Fitting an antibody to the PurS surface

How does a binder cover greasy side chains that lie among charged ones? Nonpolar surface gains from being buried, while charges and backbone amides need new partners when they lose their water. The site considered here, on the phosphoribosylformylglycinamidine synthase subunit PurS, poses this problem with isoleucines, leucines and prolines interspersed with polar residues.

The target sequence is: MLIAKVYITLKKGILDPQGKAVKGALHSLGYEEVKEVRVGKYIELTFEDGDLSLLKDKVDEMCKRILTNPIIEDYTFEIVEG

The starting antibody Fv is: VH: QVQLVQSGAEVKKPGSSVKVSCKASGGSISNSLISWVRQAPGQGLEWMGWIIPFYEATNYAQKFQGRVIITADESSNTAYMELNSLKSEDTAVYYCAKSAQSKDPFGSLYFDNYMVIWGQGTMVTVSS VL: DIVLTQTPLSLPVSLGDQASISCRSSQSLDDFSGGNSLHWYLQKPGQSPKLLIYKVSNRFSGVPDRFSGSGSGTDFTLKISRVEAEDLGVYFCSQDPYDPPQTFGAGTKLELK

The predicted pose of the binder on its target:
């Protein structure tokens, strides 16, 4: 089995409203040392074994077409054997 | 449903600045991608930049980087485009436009750049 | 920047004619995610542009079925099966700037002979 691990975050310089809310909650609980919170998405895709090069192209296509909003998000991914 | 109404025509001298407003009704600009596009007399369309107020995000065309400032005031539901250091070549009609948006499978905002709602345009004339 | 070249720049027609407008991009648009990134607008005299076709072939709400879009790669076409008076004006193609800036074609003026 091959597993694509996809890591999705808001682009640098974009306000993260969810991160801002989490930071506020942490400060209210006394964790004032937290300077910034960024909340992203983590997606795992499972595949049958196959050509790794072709799979990388397909995963990249999936990220661009449906898994992210490319106007406001960046992504990285890695494919590992599971 | 959503309408964009822009401020009136302006006549400016070279070297000055102009700030065009774009007020939305029938919907909030907070969750919108608002673009600014200009059209010189008898010419085509030129994209200047966009703003997404919810994310406090802007993107400017390289040609206008350093001269254009796009802002939004969510309390008045109004976007603004300010163009500085005006030249005669900046004489144009300036449009604001709202891009298409939908939700991704997680319910988060998804934007496209094609423009579904346009303001009426604001003529800016730069002359001595 | 991606350059969009429209032909013809002026298209004289009689009412009821079929009209065809070409938009050619300097790069393949097949490389951009989220489907096809080529759109068409109509600007009638004295008006703002209005969206006609998005993502190559999708008619926007309220656009008559006499308008159709097609194409892929670098070559795209807008067709009007039977031109009506309200179809007169300037047609622009545009591309969606995921990486490069959004750009527009120079326009095609559809006008009466």
């Amino acid at each position: 089995m091959l597993i694509a691990k996809v890591y999705i975050t808001l682009k640098k310089g974009i306000l993260d409203p969810q991160g801002k809310a989490v930071k506020g909650a942490l400060h209210s609980l006394g964790y004032e040392e937290v300077k910034e919170v960024r909340v992203g998405k983590y997606i795992e895709l499972t595949f049958e074994d196959g050509d790794l090069s072709l799979l990388k192209d397909k995963v990249d296509e999936m990220c661009k077409r449906i898994l992210t909003n490319p106007i406001i998000e960046d992504y990285t991914f890695e494919i590992v054997e599971g | 449903q959503v309408q964009l109404v822009q401020s009136g025509a302006e006549v400016k001298k070279p070297g000055s600045s102009v700030k065009v407003s774009c007020k939305a009704s029938g919907g909030s600009i907070s969750n919108s991608l608002i673009s600014w596009v200009r059209q010189a007399p008898g010419q085509g369309l030129e994209w200047m930049g966009w703003i997404i107020p919810f994310y406090e995000a802007t993107n400017y065309a390289q040609k206008f980087q350093g001269r254009v400032i796009i802002t939004a005031d969510e309390s008045s539901n109004t976007a603004y485009m300010e163009l500085n250091s005006l030249k005669s070549e900046d004489t144009a009609v300036y449009y604001c436009a709202k891009s298409a948006q939908s939700k991704d499978p997680f319910g988060s905002l998804y934007f496209d750049n094609y423009m579904v709602i346009w303001g009426q345009g604001t003529m800016v004339t730069v002359s001595s | 920047d991606i350059v969009l070249t429209q032909t013809p720049l002026s298209l004289p027609v009689s009412l009821g004619d079929q009209a065809s407008i070409s938009c050619r991009s300097s790069q393949s648009l097949d490389d951009f995610s989220g489907g096809n990134s080529l759109h068409w607008y109509l600007q009638k005299p004295g008006q703002s542009p209005k969206l006609l076709i998005y993502k190559v072939s999708n008619r926007f709400s309220g656009v008559p079925d006499r308008f159709s879009g097609s194409g892929s790669g670098t070559d795209f076409t807008l067709k009007i099966s039977r031109v009506e008076a309200e179809d007169l004006g300037v047609y622009f193609c545009s591309q969606d700037p995921y990486d490069p800036p959004q750009t527009f074609g120079a326009g095609t003026k559809l006008e009466l002979k």

Numbering runs sequentially along each chain. Antibody residues are marked heavy or light, and all others belong to the target. Every structure and binding effect here is a computed estimate that experiments would have to confirm.

At the start, heavy CDR-H2 lies against Leu10, Ile14, Leu15, Pro17, Ile71 and Ile72. Heavy CDR-H3 reaches Lys41, Ile43 and Asn69, and light CDR-L3 meets Pro70. Each variant is compared with the template, meaning the best design so far.

With heavy serine 108 to threonine and heavy phenylalanine 111 to tyrosine, both in CDR-H3, is binding tightened or loosened?

Prediction: Seemingly neither, so the template stays. Neither serine nor threonine at heavy 108 holds a lasting contact. Heavy Phe111 grazes Asn69 and Ile71, and tyrosine adds only a faint touch on Ile72, with no evident partner for its hydroxyl.

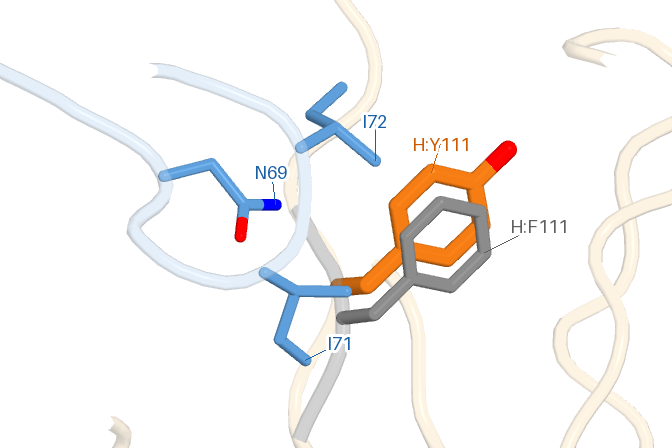
Heavy phenylalanine 111 to tyrosine beside Asn69, Ile71 and Ile72, with the old side chain gray, the new one orange and target residues blue. Only one of the repeated predictions is pictured each time, with dashes for its possible hydrogen bonds; the discussion ignores those that don't recur across predictions.

Evaluate heavy aspartate 112 to glutamate with light serine 33 to isoleucine: better binder, worse binder, or equivalent?

Prediction: Equivalent. Either acid at heavy 112, in CDR-H3, just brushes Ile71. In CDR-L1, light Ser33 skims Lys64 and Pro70, whereas isoleucine rests against Lys64, and heavy Phe111 also settles onto Ile72. The added packing brings no clear benefit, and neither mutation is kept.

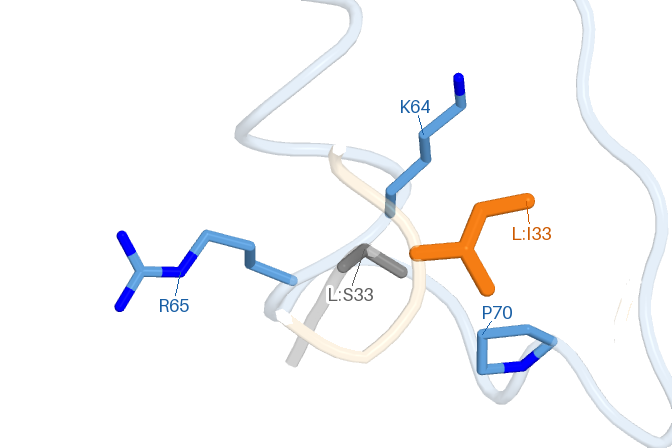
Light serine 33 to isoleucine near Lys64, Arg65 and Pro70.

Does the heavy leucine 33 to methionine variant weaken or strengthen association with the target?

Prediction: It does neither. This CDR-H1 position lies against Ile71 before and after, suggesting that one medium-sized hydrophobic side chain serves as well as the other. Leucine stays.

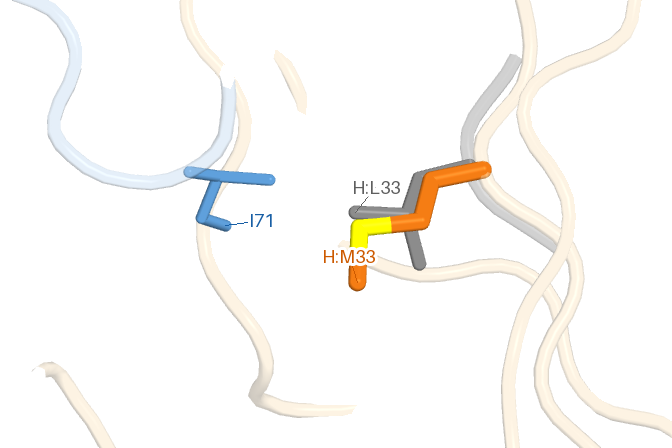
Heavy leucine 33 to methionine next to Ile71.

Is heavy aspartate 104 to tyrosine something I'd regret ordering, binding-wise?

Prediction: Probably; binding gets worse. Heavy Asp104, in CDR-H3, forms a salt bridge with Lys41, and the variant has no reliable placement on the target. Tyrosine removes a charge and adds a bulky ring, but without trustworthy contacts the cause remains open. Aspartate stays.

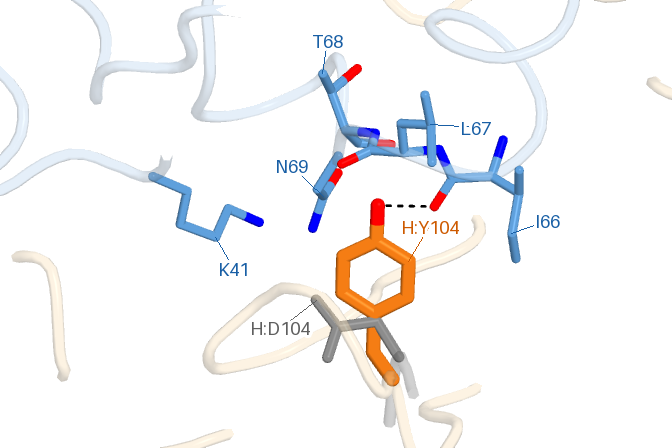
Heavy aspartate 104 to tyrosine with Lys41 and the stretch from Ile66 to Asn69.

Would heavy phenylalanine 111 to isoleucine with heavy aspartate 112 to threonine hurt the binder's grip?

Prediction: No, binding should hold steady. Both positions keep their glancing contacts, heavy 111 with Asn69 and Ile71 and heavy 112 with Ile71. Heavy Phe106 trades Lys41 for Leu67, and the heavy Asp104 salt bridge disappears, which suggests that this bridge is dispensable. The template is unchanged.

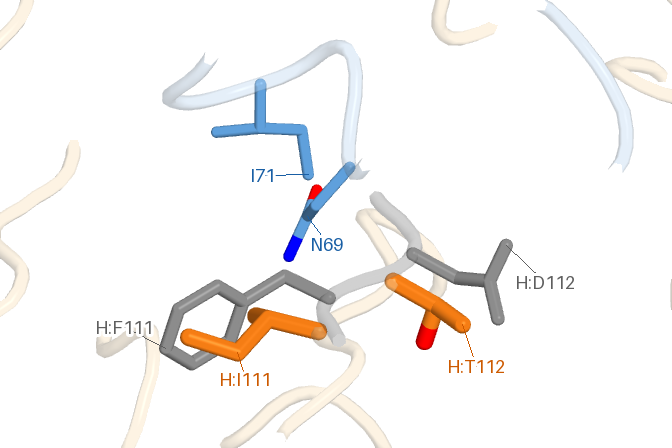
Heavy phenylalanine 111 to isoleucine and aspartate 112 to threonine beside Asn69 and Ile71.

With heavy phenylalanine 106 to glutamate and heavy phenylalanine 111 to tyrosine, is binding tightened or loosened?

Prediction: Loosened, by the look of it. In the template, heavy Phe106 of CDR-H3 lies across Lys41 and Ile43, while heavy Phe111 only skims Asn69 and Ile71. The variant cannot be placed with confidence and is dropped. Since heavy Tyr111 is tolerated in an earlier pair, suspicion falls on the glutamate, whose charge would be a poor cover for Ile43.

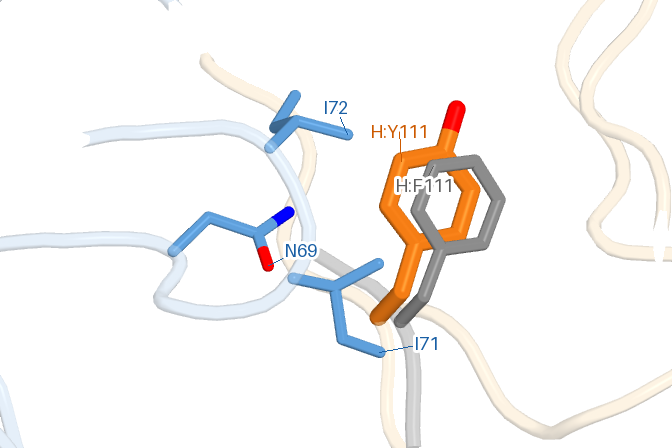
Heavy phenylalanine 111 to tyrosine with Asn69, Ile71 and Ile72.

Evaluate light tyrosine 98 to alanine: better binder, worse binder, or equivalent?

Prediction: Equivalent. This CDR-L3 residue sits against Pro70 even when cut back to a methyl group, so the ring seems to add little here. The template retains tyrosine.

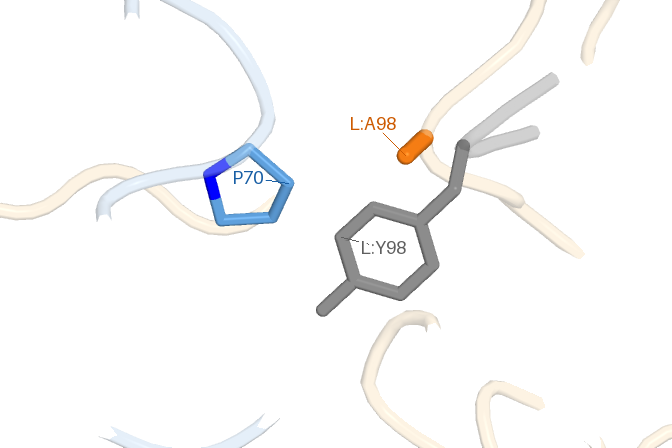
Light tyrosine 98 to alanine next to Pro70.

Does the variant combining heavy alanine 57 to tyrosine and heavy proline 105 to isoleucine weaken or strengthen association?

Prediction: It strengthens it, and becomes the template. In CDR-H2, heavy Tyr57 meets Ile14 as alanine does, but offers a broader face. In CDR-H3, heavy Pro105 has no stable contact, whereas isoleucine reaches Ile66. Heavy Phe111 also closes onto Ile72, and the heavy Asp104 salt bridge is lost. Extra hydrophobic burial plausibly explains the gain, though neither mutation can be credited alone.

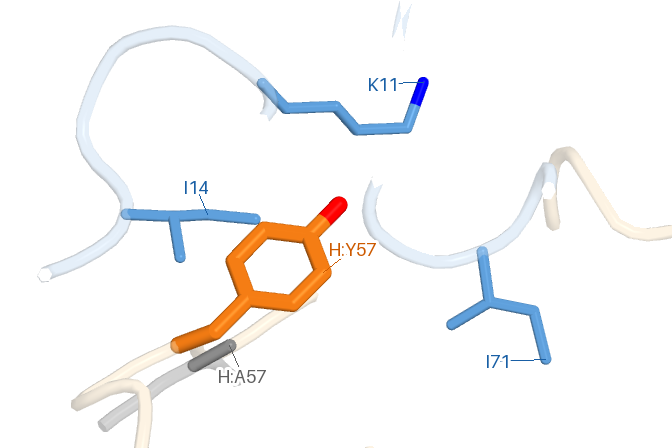
Heavy alanine 57 to tyrosine near Lys11, Ile14 and Ile71.

Would I regret ordering heavy isoleucine 52 to leucine with heavy aspartate 112 to tyrosine?

Prediction: Not really; binding is unchanged. Heavy Ile52, in CDR-H2, brushes Ile71 and Ile72, and leucine brushes only Ile72. Tyrosine at heavy 112 gives up the aspartate's faint contact with Ile71, while heavy Phe111 moves against that residue. These small shifts may offset each other, and neither mutation is carried forward.

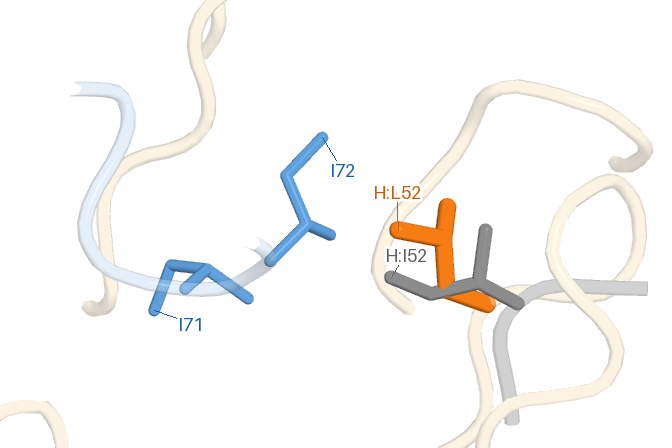
Heavy isoleucine 52 to leucine beside Ile71 and Ile72.

Would the light serine 33 to alanine variant hurt the binder's grip on the target?

Prediction: No, it should stay about the same. Removing the hydroxyl exchanges a slight touch on Lys64 for one on Arg65. With isoleucine also tolerated earlier, this position looks permissive. Serine remains.

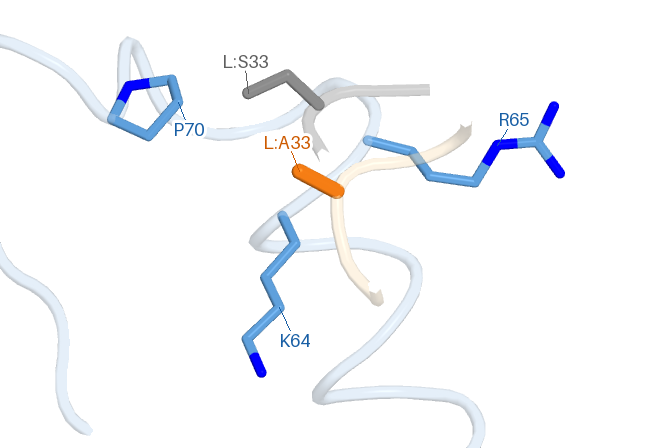
Light serine 33 to alanine near Lys64, Arg65 and Pro70.

With heavy serine 99 to glycine, is binding tightened or loosened?

Prediction: Neither, apparently. This position at the base of CDR-H3 has no persistent target contact in either form. Light Ser33 gains a hydrogen bond to the Lys64 backbone, but that is not enough to displace the template.

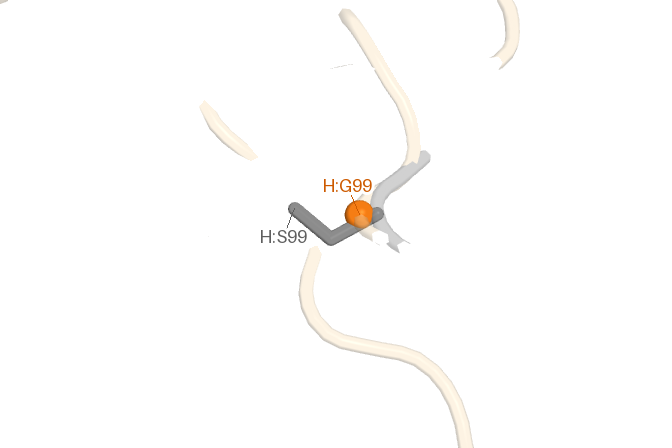
Heavy serine 99 to glycine, with no target residue close enough to show.

Evaluate heavy leucine 109 to threonine: better binder, worse binder, or equivalent?

Prediction: Better binder, and the new template. Both residues hydrogen-bond to Asn69 through their backbone, so the direct contact does not explain the gain. Heavy Phe111 now presses against Ile71. The smaller, more polar, beta-branched threonine may help by shaping CDR-H3 so that this nearby ring seats well, although the same ring contact appears in an earlier variant without benefit.

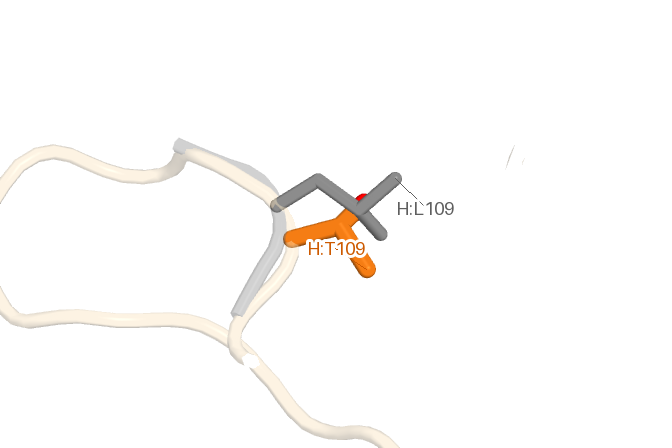
Heavy leucine 109 to threonine, with no target residue near enough to be drawn.

Does the variant with light aspartate 31 to tyrosine and light serine 37 to leucine weaken or strengthen association?

Prediction: It strengthens it, and both CDR-L1 mutations enter the template. Light Asp31 has no steady partner, but tyrosine lies against Lys64 and Pro70. An aromatic face suits both the proline ring and the hydrocarbon stem of lysine. Light 37 stays out of regular contact as serine or leucine, and light Phe32 loses its contact with Glu61. The tyrosine is the likelier contributor, but an indirect role for the leucine cannot be excluded.

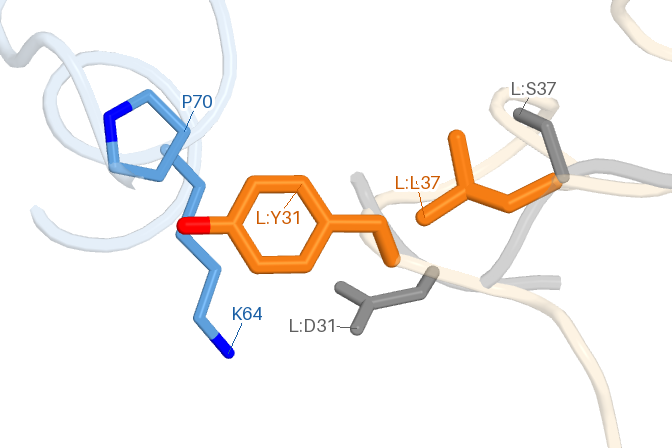
Light aspartate 31 to tyrosine and serine 37 to leucine, shown with Lys64 and Pro70.

Is heavy tyrosine 57 to methionine with heavy phenylalanine 106 to leucine an order I'd regret?

Prediction: Probably; binding weakens, so both rings stay. Heavy Met57 still meets Ile14, but heavy Leu106 keeps only Lys41 and lets go of Ile43. The heavy Asp104 salt bridge with Lys41 returns without rescuing the variant. Reduced coverage of the target's isoleucines is a reasonable explanation, though either mutation could be responsible.

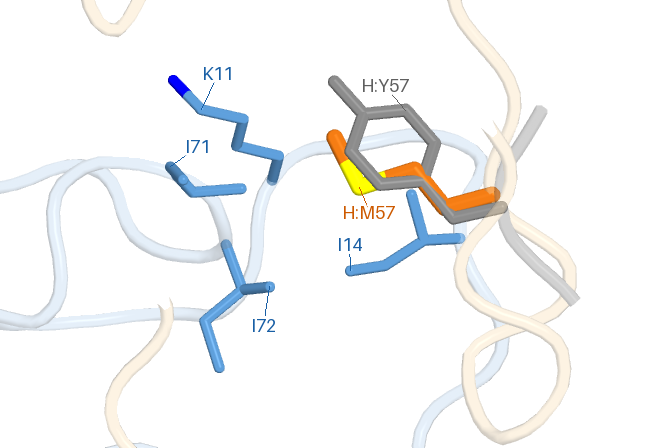
Heavy tyrosine 57 to methionine among Lys11, Ile14, Ile71 and Ile72.

Would the heavy phenylalanine 54 to tryptophan variant hurt the binder's grip?

Prediction: No, binding should hold steady. Either ring at this CDR-H2 position rests on Pro17, and the larger indole finds no further partner. Phenylalanine is retained.

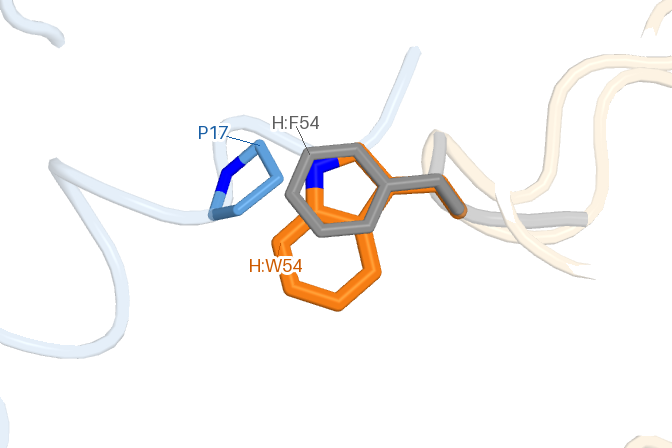
Heavy phenylalanine 54 to tryptophan against Pro17.

The best design overall carries heavy Tyr57, Ile105 and Thr109 with light Tyr31 and Leu37. It is predicted to bind far better than the starting antibody, with moderate confidence in the modelled interface.

Its sequence is: VH: QVQLVQSGAEVKKPGSSVKVSCKASGGSISNSLISWVRQAPGQGLEWMGWIIPFYEYTNYAQKFQGRVIITADESSNTAYMELNSLKSEDTAVYYCAKSAQSKDIFGSTYFDNYMVIWGQGTMVTVSS VL: DIVLTQTPLSLPVSLGDQASISCRSSQSLDYFSGGNLLHWYLQKPGQSPKLLIYKVSNRFSGVPDRFSGSGSGTDFTLKISRVEAEDLGVYFCSQDPYDPPQTFGAGTKLELK

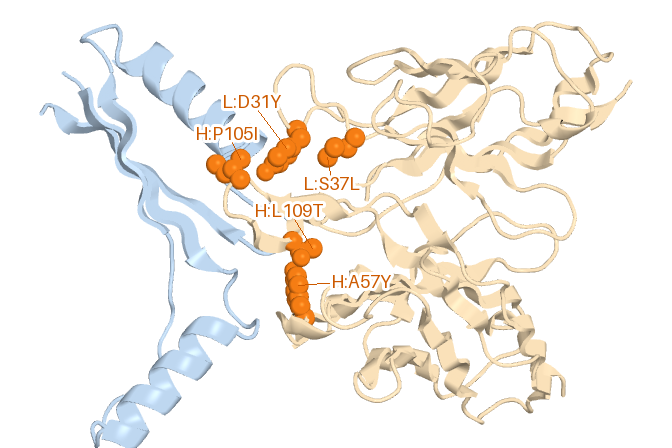
The final complex, with the target pale blue, the binder pale orange and the side chains that differ from the start as orange spheres.

What does this target want from a binder? The predictions favor broad aromatic and hydrophobic coverage. In CDR-H2, heavy Trp50 covers Ile71, heavy Phe54 covers Pro17 and heavy Tyr57 covers Ile14. Heavy Tyr55 spans Leu10, Ile14, Pro17 and Ile72 and makes a backbone hydrogen bond with Leu15, though neither it nor heavy Trp50 is varied here.

In CDR-H3, the models favor an aliphatic side chain at heavy 105 for Ile66, an aromatic ring at heavy 106 for Lys41 and Ile43, and threonine at heavy 109, whose backbone bonds to Asn69. Heavy Tyr110 and Phe111, together with light Tyr98, cover the Asn69 to Ile72 loop. Light Tyr31 and Phe32 extend the aromatic surface over Lys64, Arg65 and Pro70.

The predictions argue against tyrosine at heavy 104 and, less directly, against a charged or smaller residue at heavy 106. They give little reason to chase the Lys41 salt bridge: in the final model, heavy Asp104 instead hydrogen-bonds to Asn69 and sits near the like charge of Glu73. The substitutions tried at the faintly contacting heavy 52, heavy 112 and light 33 offer no predicted gain.